User: The target is an ASCH domain-containing protein from Pirellulales: MLLFKKKFLPAIRSGEKTQTIRLWKWRMMRPGQRSYIPGAGYVAILQVEPVALAALTDADAIPDGFATADALRHELSTIYGDKLAAGYQAFRVVFRVTGEAK

The starting antibody Fv, numbered sequentially along each chain, is: VH: EVQLVESGAEVKKPGASVKVSCKASGYTFTDEYMHWVRQAPGQRLEWMGWIRFLYGVAKYSQKFQDRVTITRDTSASTAYMELSSLRSEDTAIYYCARAEEYLSKSLGGRLMFTLAYWGQGTLVTVSS VL: QSALTQPASVSGSPGQSITISCTGTSSDIGGLYTISWFQQHPGKAPKLMLYDVSKRPSGVSSRFSGSKSGNTASLTISGLQAEDEADYYCSSTAPMRYAVFGGGTKLTVL

The two are predicted to dock like this:
């Protein structure tokens, strides 16, 4: 299950948002996996790759629903706080809504 | 073999509306994006917008957003583009194009699209 | 800077190679978008020749190749043939699923 703030659901349904950055101690998802987004339905996980937050670009941020890399990094620091210092790693999760519903 | 078949040519007066259809065939759709692109005589291709069949969500270029409506009928595998308040400058060939999604190697595995399949085009002539 | 810039025309002789440029800005071609190329013969719909800068769809000749450097994408056609005479358009597609087209380049084979 992938949880999102309600504000991201319209862009997920439209397909304008096709990725999310998640902080995990180890990979929690794999390509080919099916997942579910409450408010948007089932999704296919297409890629899960480790990323360095400092190396994210505006090109990384736009598919995540942010105008700039700095805006994305700010949101991540707000959500994850101290996990960055505790050895958690950032993963870029690329996904697509599959159209399977109830 | 994917096919996109558009409705026939239309002649309209200024101020009228036109609705062009685009029927997809050749396989069963589960979800797709249909784009609309126009080309005035001797002019460049001009992107107008898209619709996602799954949700019926449409997005439009800023130039057309006040006059264009894109819709679909999922059971008929058909998309529609309606352009209102027609003027002579709207005389053009109107294409539907189906997007194909892929993981972009040049952009590090991000999900991108290209306009892989095109309808034959619908000529709309706006004259008094 | 909203449109991609292409030369209005290029020409070449049968058997030669030609290159068509597509120039944008650092905020479109320079890293935020992917590039496609379309061929259009008179009275016909556009045909996808290249996507993702350099990938060929099935059925497109290996004579067509693509590259990108900085803010410029390039389409190269080697071994020119008469049927290559057409208009060629570059397109930049954004992550938010909109597309921008270049002004087009008329290729004449002499």
């Amino acid at each position: 299950m992938l949880l999102f703030k309600k504000k991201f659901l319209p862009a997920i349904r439209s397909g304008e948002k096709t990725q999310t950055i998640r902080l995990w101690k180890w990979r929690m998802m794999r390509p080919g996996q099916r997942s579910y987004i409450p408010g948007a339905g089932y999704v296919a996980i297409l890629q899960v790759e480790p990323v360095a937050l400092a190396a994210l670009t505006d090109a990384d941020a736009i598919p995540d629903g942010f105008a700039t890399a700095d805006a994305l990094r700010h949101e991540l620091s707000t959500i994850y706080g101290d996990k960055l210092a505790a050895g958690y790693q950032a993963f870029r999760v690329v996904f697509r809504v599959t159209g399977e519903a109830k | 073999e994917v096919q996109l078949v558009e409705s026939g040519a239309e002649v309209k007066k200024p101020g009228a509306s036109v609705k062009v259809s685009c029927k997809a065939s050749g396989y069963t759709f589960t979800d797709e994006y249909m784009h609309w692109v126009r080309q005035a005589p001797g002019q460049r291709l001009e992107w107008m917008g898209w619709i996602r069949f799954l949700y019926g969500v449409a997005k439009y270029s800023q130039k057309f957003q006040d006059r264009v409506t894109i819709t679909r009928d999922t059971s008929a595998s058909t998309a529609y583009m309606e352009l209102s308040s027609l003027r002579s400058e709207d005389t053009a060939i109107y294409y539907c194009a189906r997007a194909e999604e892929y993981l972009s190697k040049s952009l590090g595995g991000r999900l991108m699209f290209t306009l892989a399949y095109w309808g034959q085009g619908t000529l709309v002539t706006v004259s008094s | 800077q909203s449109a991609l810039t292409q030369p209005a025309s290029v020409s070449g002789s049968p058997g030669q190679s030609i290159t068509i440029s597509c120039t944008g800005t650092s905020s479109d071609i320079g890293g935020l978008y992917t590039i496609s190329w379309f061929q259009q013969h008179p009275g016909k719909a556009p045909k996808l020749m290249l996507y993702d800068v350099s990938k060929r769809p099935s059925g497109v000749s290996s004579r067509f190749s693509g590259s990108k450097s900085g803010n410029t994408a390039s389409l190269t056609i080697s071994g020119l043939q008469a049927e290559d005479e057409a208009d060629y358009y570059c397109s930049s597609t954004a992550p938010m699923r909109y597309a921008v087209f270049g002004g087009g380049t008329k290729l004449t084979v002499l």

Where does it sit?

Expert: Heavy-chain loops meet the target around Arg13 to Thr18, Leu46, Asp60 and Arg92 to Gly99, while light-chain loops reach Gly15 and Ala59 to Pro63. All structures and binding effects here are computed from modelled interfaces, not measured. Each round is compared with the reference, the best design so far.

User: Which way does binding move with heavy-chain leucine 54 to glutamine and leucine 111 to tyrosine, plus light-chain proline 95 to alanine?

Expert: Sharply downward, by prediction, so the start remains the reference. Leu54 rests on target Gly99, Leu111 on Thr18, Leu46 and Arg96, and Pro95 on Pro63. The variant has no reliable pose, leaving the cause open.

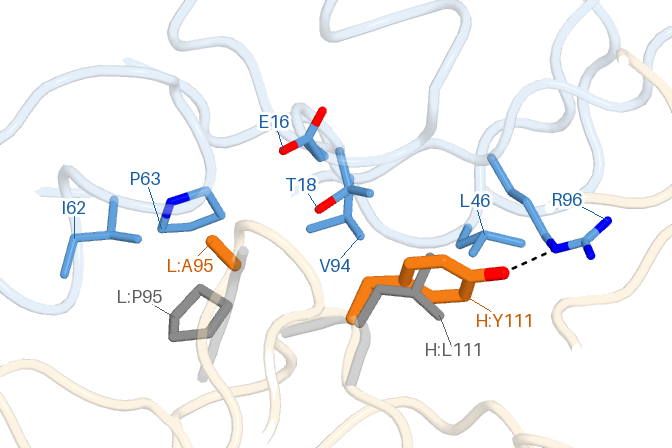
Heavy-chain Tyr111 and light-chain Ala95 near target Leu46 and Pro63, with old side chains gray, new ones orange and target residues blue. Throughout, dashed lines are the polar contacts of just the one model drawn; a bond that most other predictions lack is treated as absent in the text.

User: Do heavy-chain tyrosine 55 to arginine and leucine 111 to phenylalanine, with light-chain methionine 96 to phenylalanine, gain binding?

Expert: No, predicted binding falls steeply, without a dependable pose. Tyr55 lies against target Arg13 and hydrogen-bonds to Ala40's backbone, so arginine might bring charge repulsion. Met96 only grazes the target.

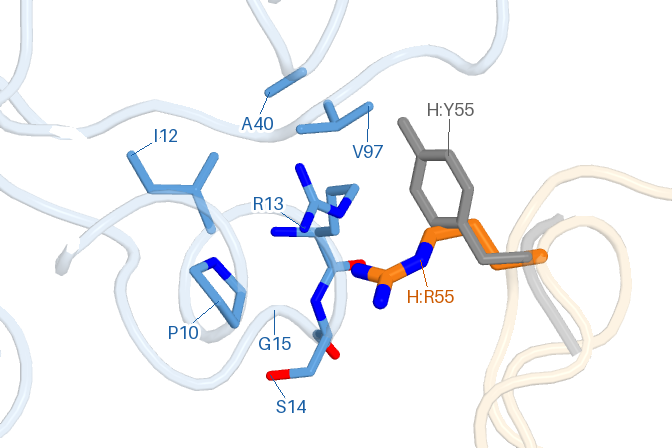
Heavy-chain Arg55 overlaid on the earlier pose, near target Arg13 and Ala40.

User: Do heavy-chain lysine 59 to arginine and leucine 103 to phenylalanine, with light-chain arginine 97 to glycine, favour binding?

Expert: They strongly disfavour it in the model, which finds no convincing placement. Lys59 pairs with target Glu16, Leu103 touches Leu46, and Arg97 hydrogen-bonds to Gly15's backbone, which glycine has no side chain to reach.

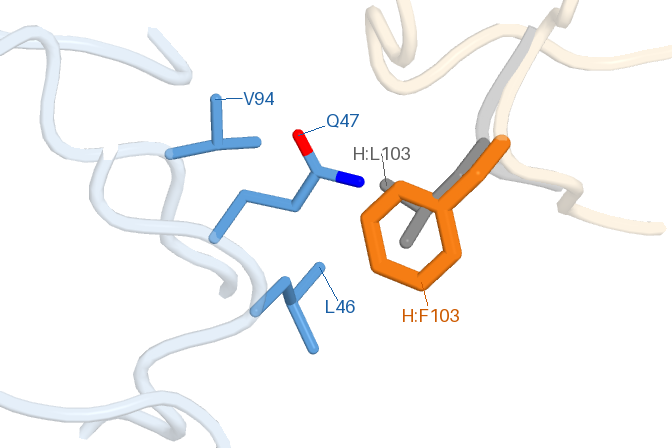
Heavy-chain Phe103 overlaid on the earlier pose, near target Leu46.

User: What direction follows heavy-chain tyrosine 33 to histidine with light-chain proline 95 to phenylalanine?

Expert: Upward: predicted binding improves, and both enter the reference. His33 keeps the hydrogen bond to target Ser14's backbone, and heavy-chain Arg52 now leans on Ser14. Phe95 still meets Pro63, perhaps offering it a broader nonpolar face. Neither substitution can take sole credit.

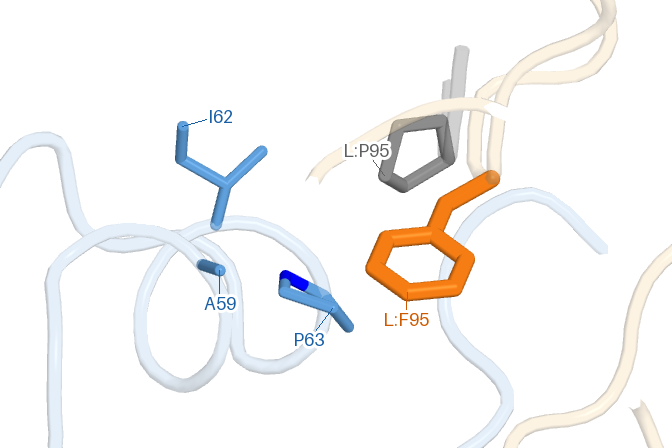
Light-chain Phe95 beside target Ala59, Ile62 and Pro63.

User: Is heavy-chain methionine 34 to isoleucine, valine 57 to alanine and lysine 105 to proline a gain-of-binding variant?

Expert: Yes, it gains predicted binding and becomes the reference. Ala57 touches target Ser14 as valine does, and the other positions make no lasting contact. Heavy-chain Leu54 and Tyr55 newly engage target Glu100, and Asp31 adds a backbone hydrogen bond to Arg96, suggesting the loops settle differently.

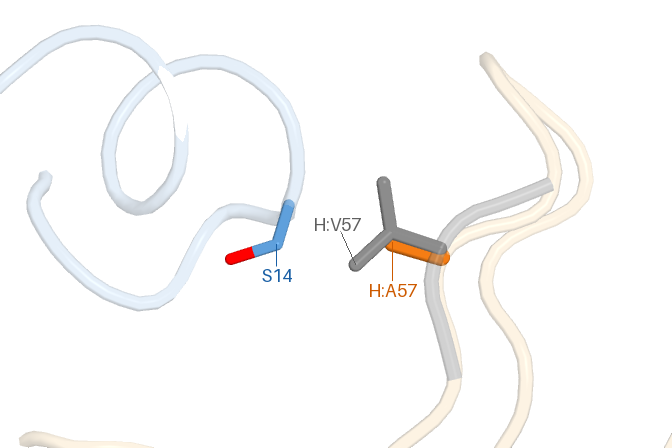
Heavy-chain Ala57 beside target Ser14.

User: Is binding favoured by heavy-chain lysine 59 to leucine and leucine 111 to serine, with light-chain phenylalanine 95 to tryptophan?

Expert: It is heavily disfavoured in the prediction, with no trustworthy pose. Leucine cannot form Lys59's salt bridge to target Glu16, serine offers Leu46 little nonpolar surface, and tryptophan adds bulk beside Pro63.

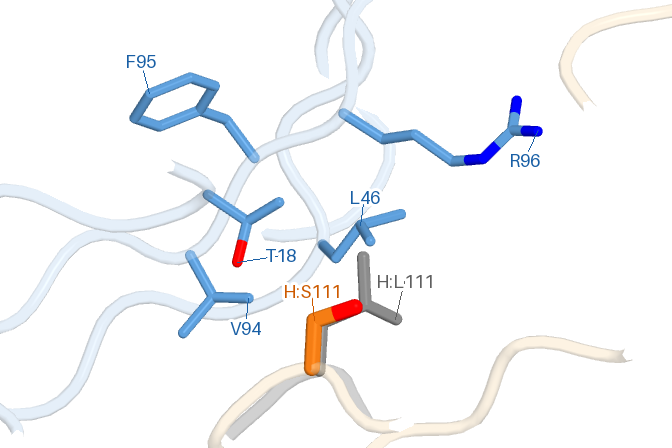
Heavy-chain Ser111 overlaid on the earlier pose, near target Thr18 and Leu46.

User: Where does binding go with heavy-chain leucine 111 to arginine, plus light-chain leucine 32 to arginine and phenylalanine 95 to asparagine?

Expert: Far downward in the model, and the placement is uncertain. Charged or polar groups replace nonpolar ones against target Leu46, Ala59 and Pro63 respectively, where burying them would probably be costly.

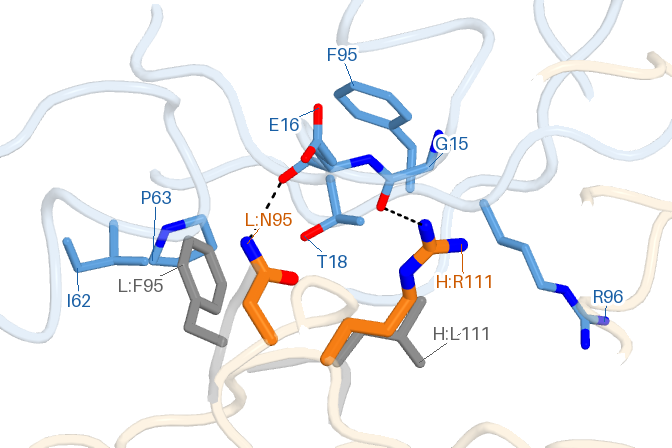
Heavy-chain Arg111 and light-chain Asn95 near target Thr18 and Pro63.

User: Do heavy-chain tyrosine 55 to arginine, leucine 103 to arginine and leucine 111 to valine gain binding?

Expert: No, the predicted loss is large, and no firm pose emerges. Both leucines cover target Leu46, which a charge and a shorter side chain may do poorly. Tyr55's ring against target Arg13 also goes.

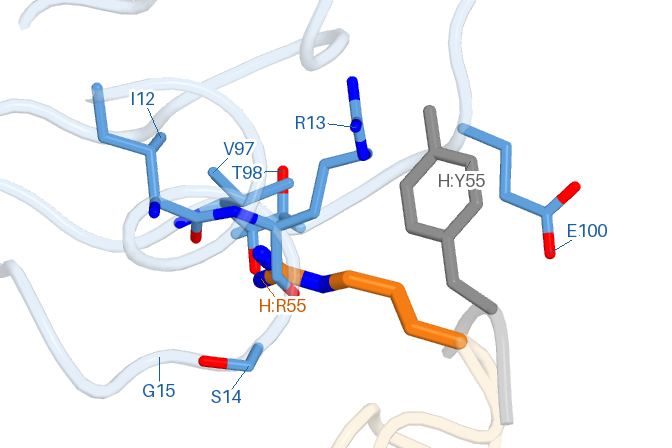
Heavy-chain Arg55 overlaid on the earlier pose, near target Arg13 and Glu100.

User: Do heavy-chain histidine 33 to asparagine and tyrosine 55 to histidine, with light-chain phenylalanine 95 to isoleucine, favour binding?

Expert: They disfavour predicted binding greatly. Asn33 lets go of target Ser14. His55 still touches Arg13 and Glu100 but lacks tyrosine's hydrogen bonds to the Ala40 and Ala101 backbones, perhaps being too short. Ile95 keeps Pro63 but loses Gln19, and heavy-chain Asp31's salt bridge to Arg96 disappears.

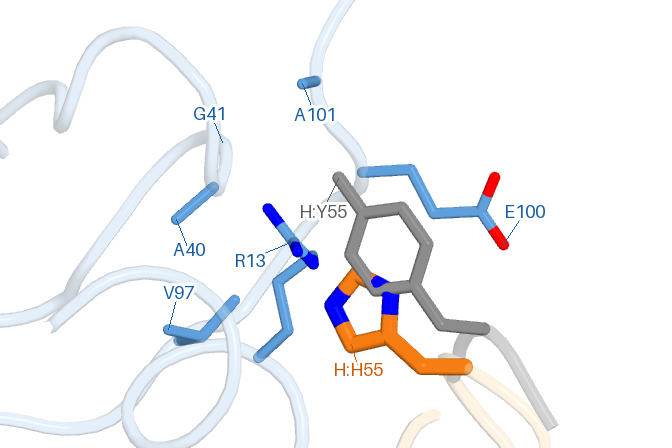
Heavy-chain His55 near target Arg13, Ala40 and Glu100.

User: How does binding shift with heavy-chain aspartate 31 to glycine, tryptophan 50 to tyrosine and alanine 57 to glycine?

Expert: The model has it deteriorating badly, with no settled pose. Gly31 removes the acid paired with target Arg96, while the other substitutions shrink side chains lying against Ser14.

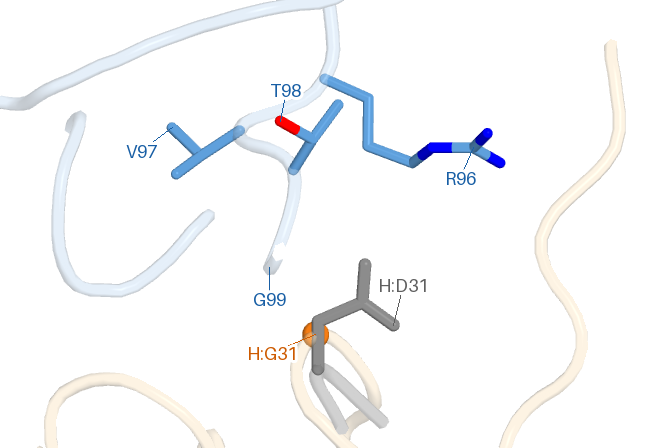
Heavy-chain Gly31 near target Arg96.

User: Is there a gain from heavy-chain histidine 33 to arginine, leucine 54 to tyrosine and lysine 59 to arginine?

Expert: No, it loses predicted binding. Arg33 hydrogen-bonds to the target's Ser14 and Gly15 backbones, and Arg59 preserves the Glu16 salt bridge. However, Tyr54 and its neighbour Tyr55 both leave target Glu100, which may outweigh the added contacts.

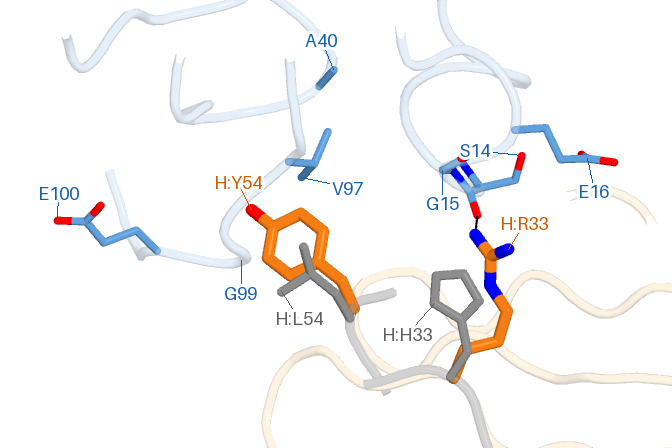
Heavy-chain Tyr54 and Arg33 near target Ser14, Gly15 and Gly99.

User: Do heavy-chain leucine 54 to phenylalanine and arginine 110 to tyrosine favour binding?

Expert: They markedly disfavour it, as modelled. Leu54 nestles against target Val97, Gly99 and Glu100, whereas Phe54 merely brushes Gly99. Tyr110 trades the salt bridge with target Asp60 for a hydrogen bond, and heavy-chain Tyr55 loses its bonds to Glu100 and Ala101.

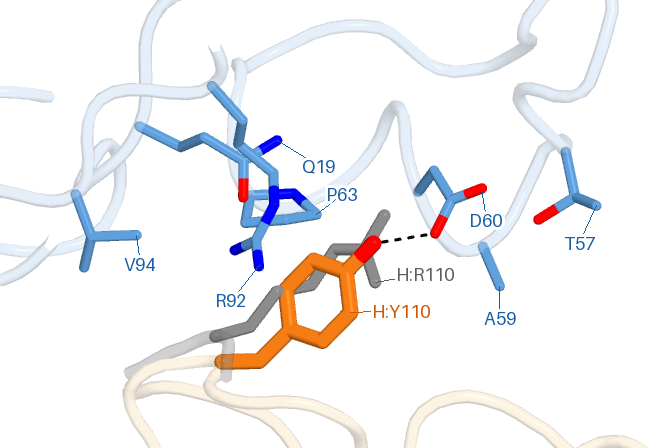
Heavy-chain Tyr110 near target Asp60, Pro63 and Arg92.

User: Which way does binding go with heavy-chain alanine 58 to threonine, plus light-chain glycine 31 to lysine and alanine 94 to leucine?

Expert: Upward by prediction, making this the reference. Only Leu94 reaches the target, skimming Ile62, which light-chain Arg97 now touches too. Heavy-chain Arg110 swaps hydrogen bonds with target Gln19 and Thr57 for one to Ala59's backbone, and Leu111 leaves Arg96. These mixed changes do not clearly explain the gain.

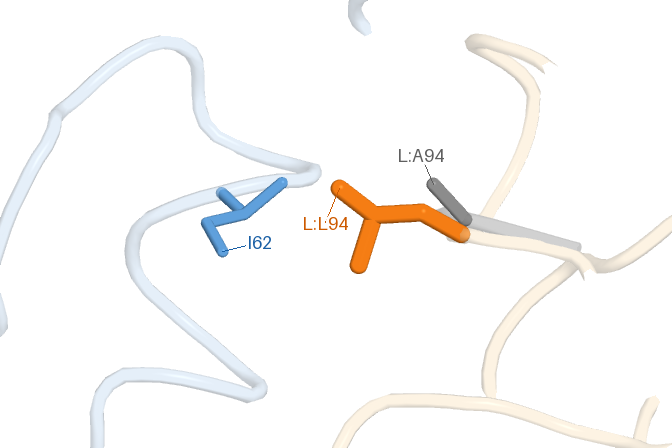
Light-chain Leu94 beside target Ile62.

User: Does heavy-chain glutamate 101 to leucine, with light-chain lysine 55 to arginine and phenylalanine 95 to proline, gain binding?

Expert: No, computed binding drops greatly. Leu101 touches target Arg96 but cannot pair with its charge. Pro95 reaches only Pro63, where phenylalanine also covers Ala59 and Ile62. Light-chain position 55 stays clear of the target, and a new salt bridge from Arg97 to target Glu16 apparently fails to compensate.

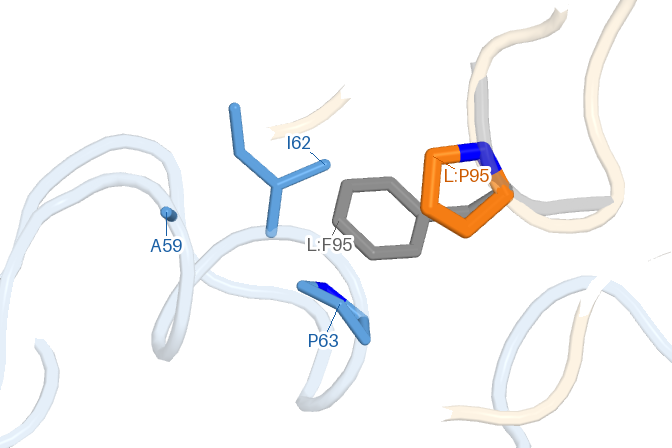
Light-chain Pro95 near target Ala59, Ile62 and Pro63.

User: Do heavy-chain histidine 33 to tyrosine and leucine 54 to phenylalanine favour binding?

Expert: They are predicted to disfavour it strongly. Tyr33 retains the bond to target Ser14, but Phe54 loses leucine's contacts with Val97, Gly99 and Glu100. Position 54 seems the likelier cause, though it is not isolated.

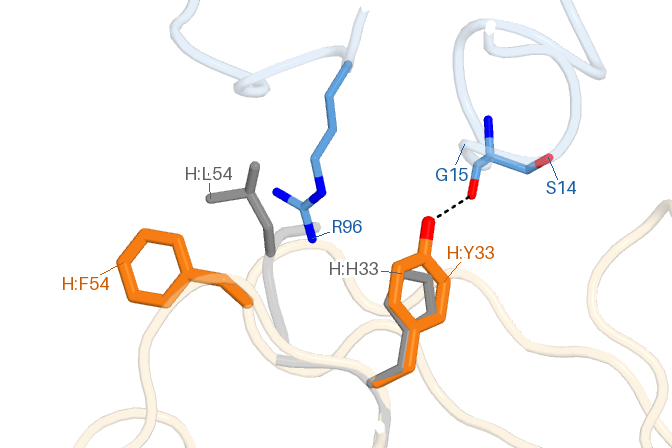
Heavy-chain Phe54 and Tyr33, with the old binder overlaid on the new pose, near target Ser14 and Arg96.

User: Which design is best overall?

Expert: The one carrying heavy-chain His33, Ile34, Ala57, Thr58 and Pro105 with light-chain Lys31, Leu94 and Phe95. It is predicted to bind far better than the start, with a confidently modelled interface: VH: EVQLVESGAEVKKPGASVKVSCKASGYTFTDEHIHWVRQAPGQRLEWMGWIRFLYGATKYSQKFQDRVTITRDTSASTAYMELSSLRSEDTAIYYCARAEEYLSPSLGGRLMFTLAYWGQGTLVTVSS VL: QSALTQPASVSGSPGQSITISCTGTSSDIGKLYTISWFQQHPGKAPKLMLYDVSKRPSGVSSRFSGSKSGNTASLTISGLQAEDEADYYCSSTLFMRYAVFGGGTKLTVL

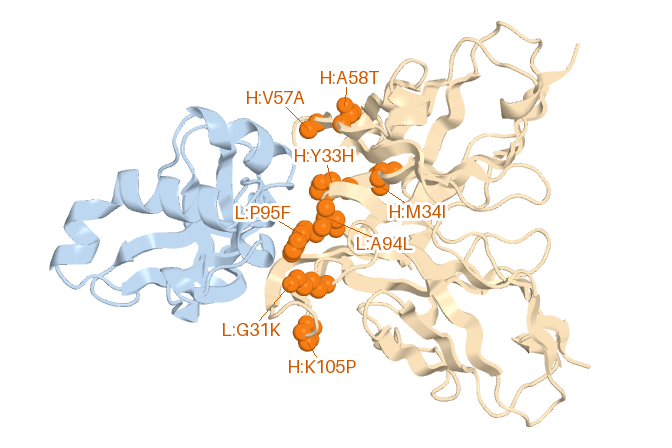
The final complex, with target pale blue, binder pale orange and changed side chains as orange spheres.

User: What does this target want from a binder?

Expert: The predictions favour complementary charges on the heavy chain: Asp31 and Glu101 for target Arg96, Lys59 for Glu16, and Arg110 for Asp60. They favour heavy-chain His33, Arg52 and Tyr55 hydrogen-bonding to target backbone, with Trp50 against Glu16. For nonpolar contact, they favour heavy-chain Leu103 and Leu111 on target Leu46, heavy-chain Leu54 by Val97 to Glu100, and light-chain Leu32 and Phe95 along Ala59 to Pro63.

Substitutions always come in groups, so individual preferences are inferred. Still, the predictions argue against breaking those salt bridges, putting aromatic rings at heavy-chain 54, or replacing heavy-chain Tyr55 or Leu111. Every variant that changes Leu111 lacks a reliable pose.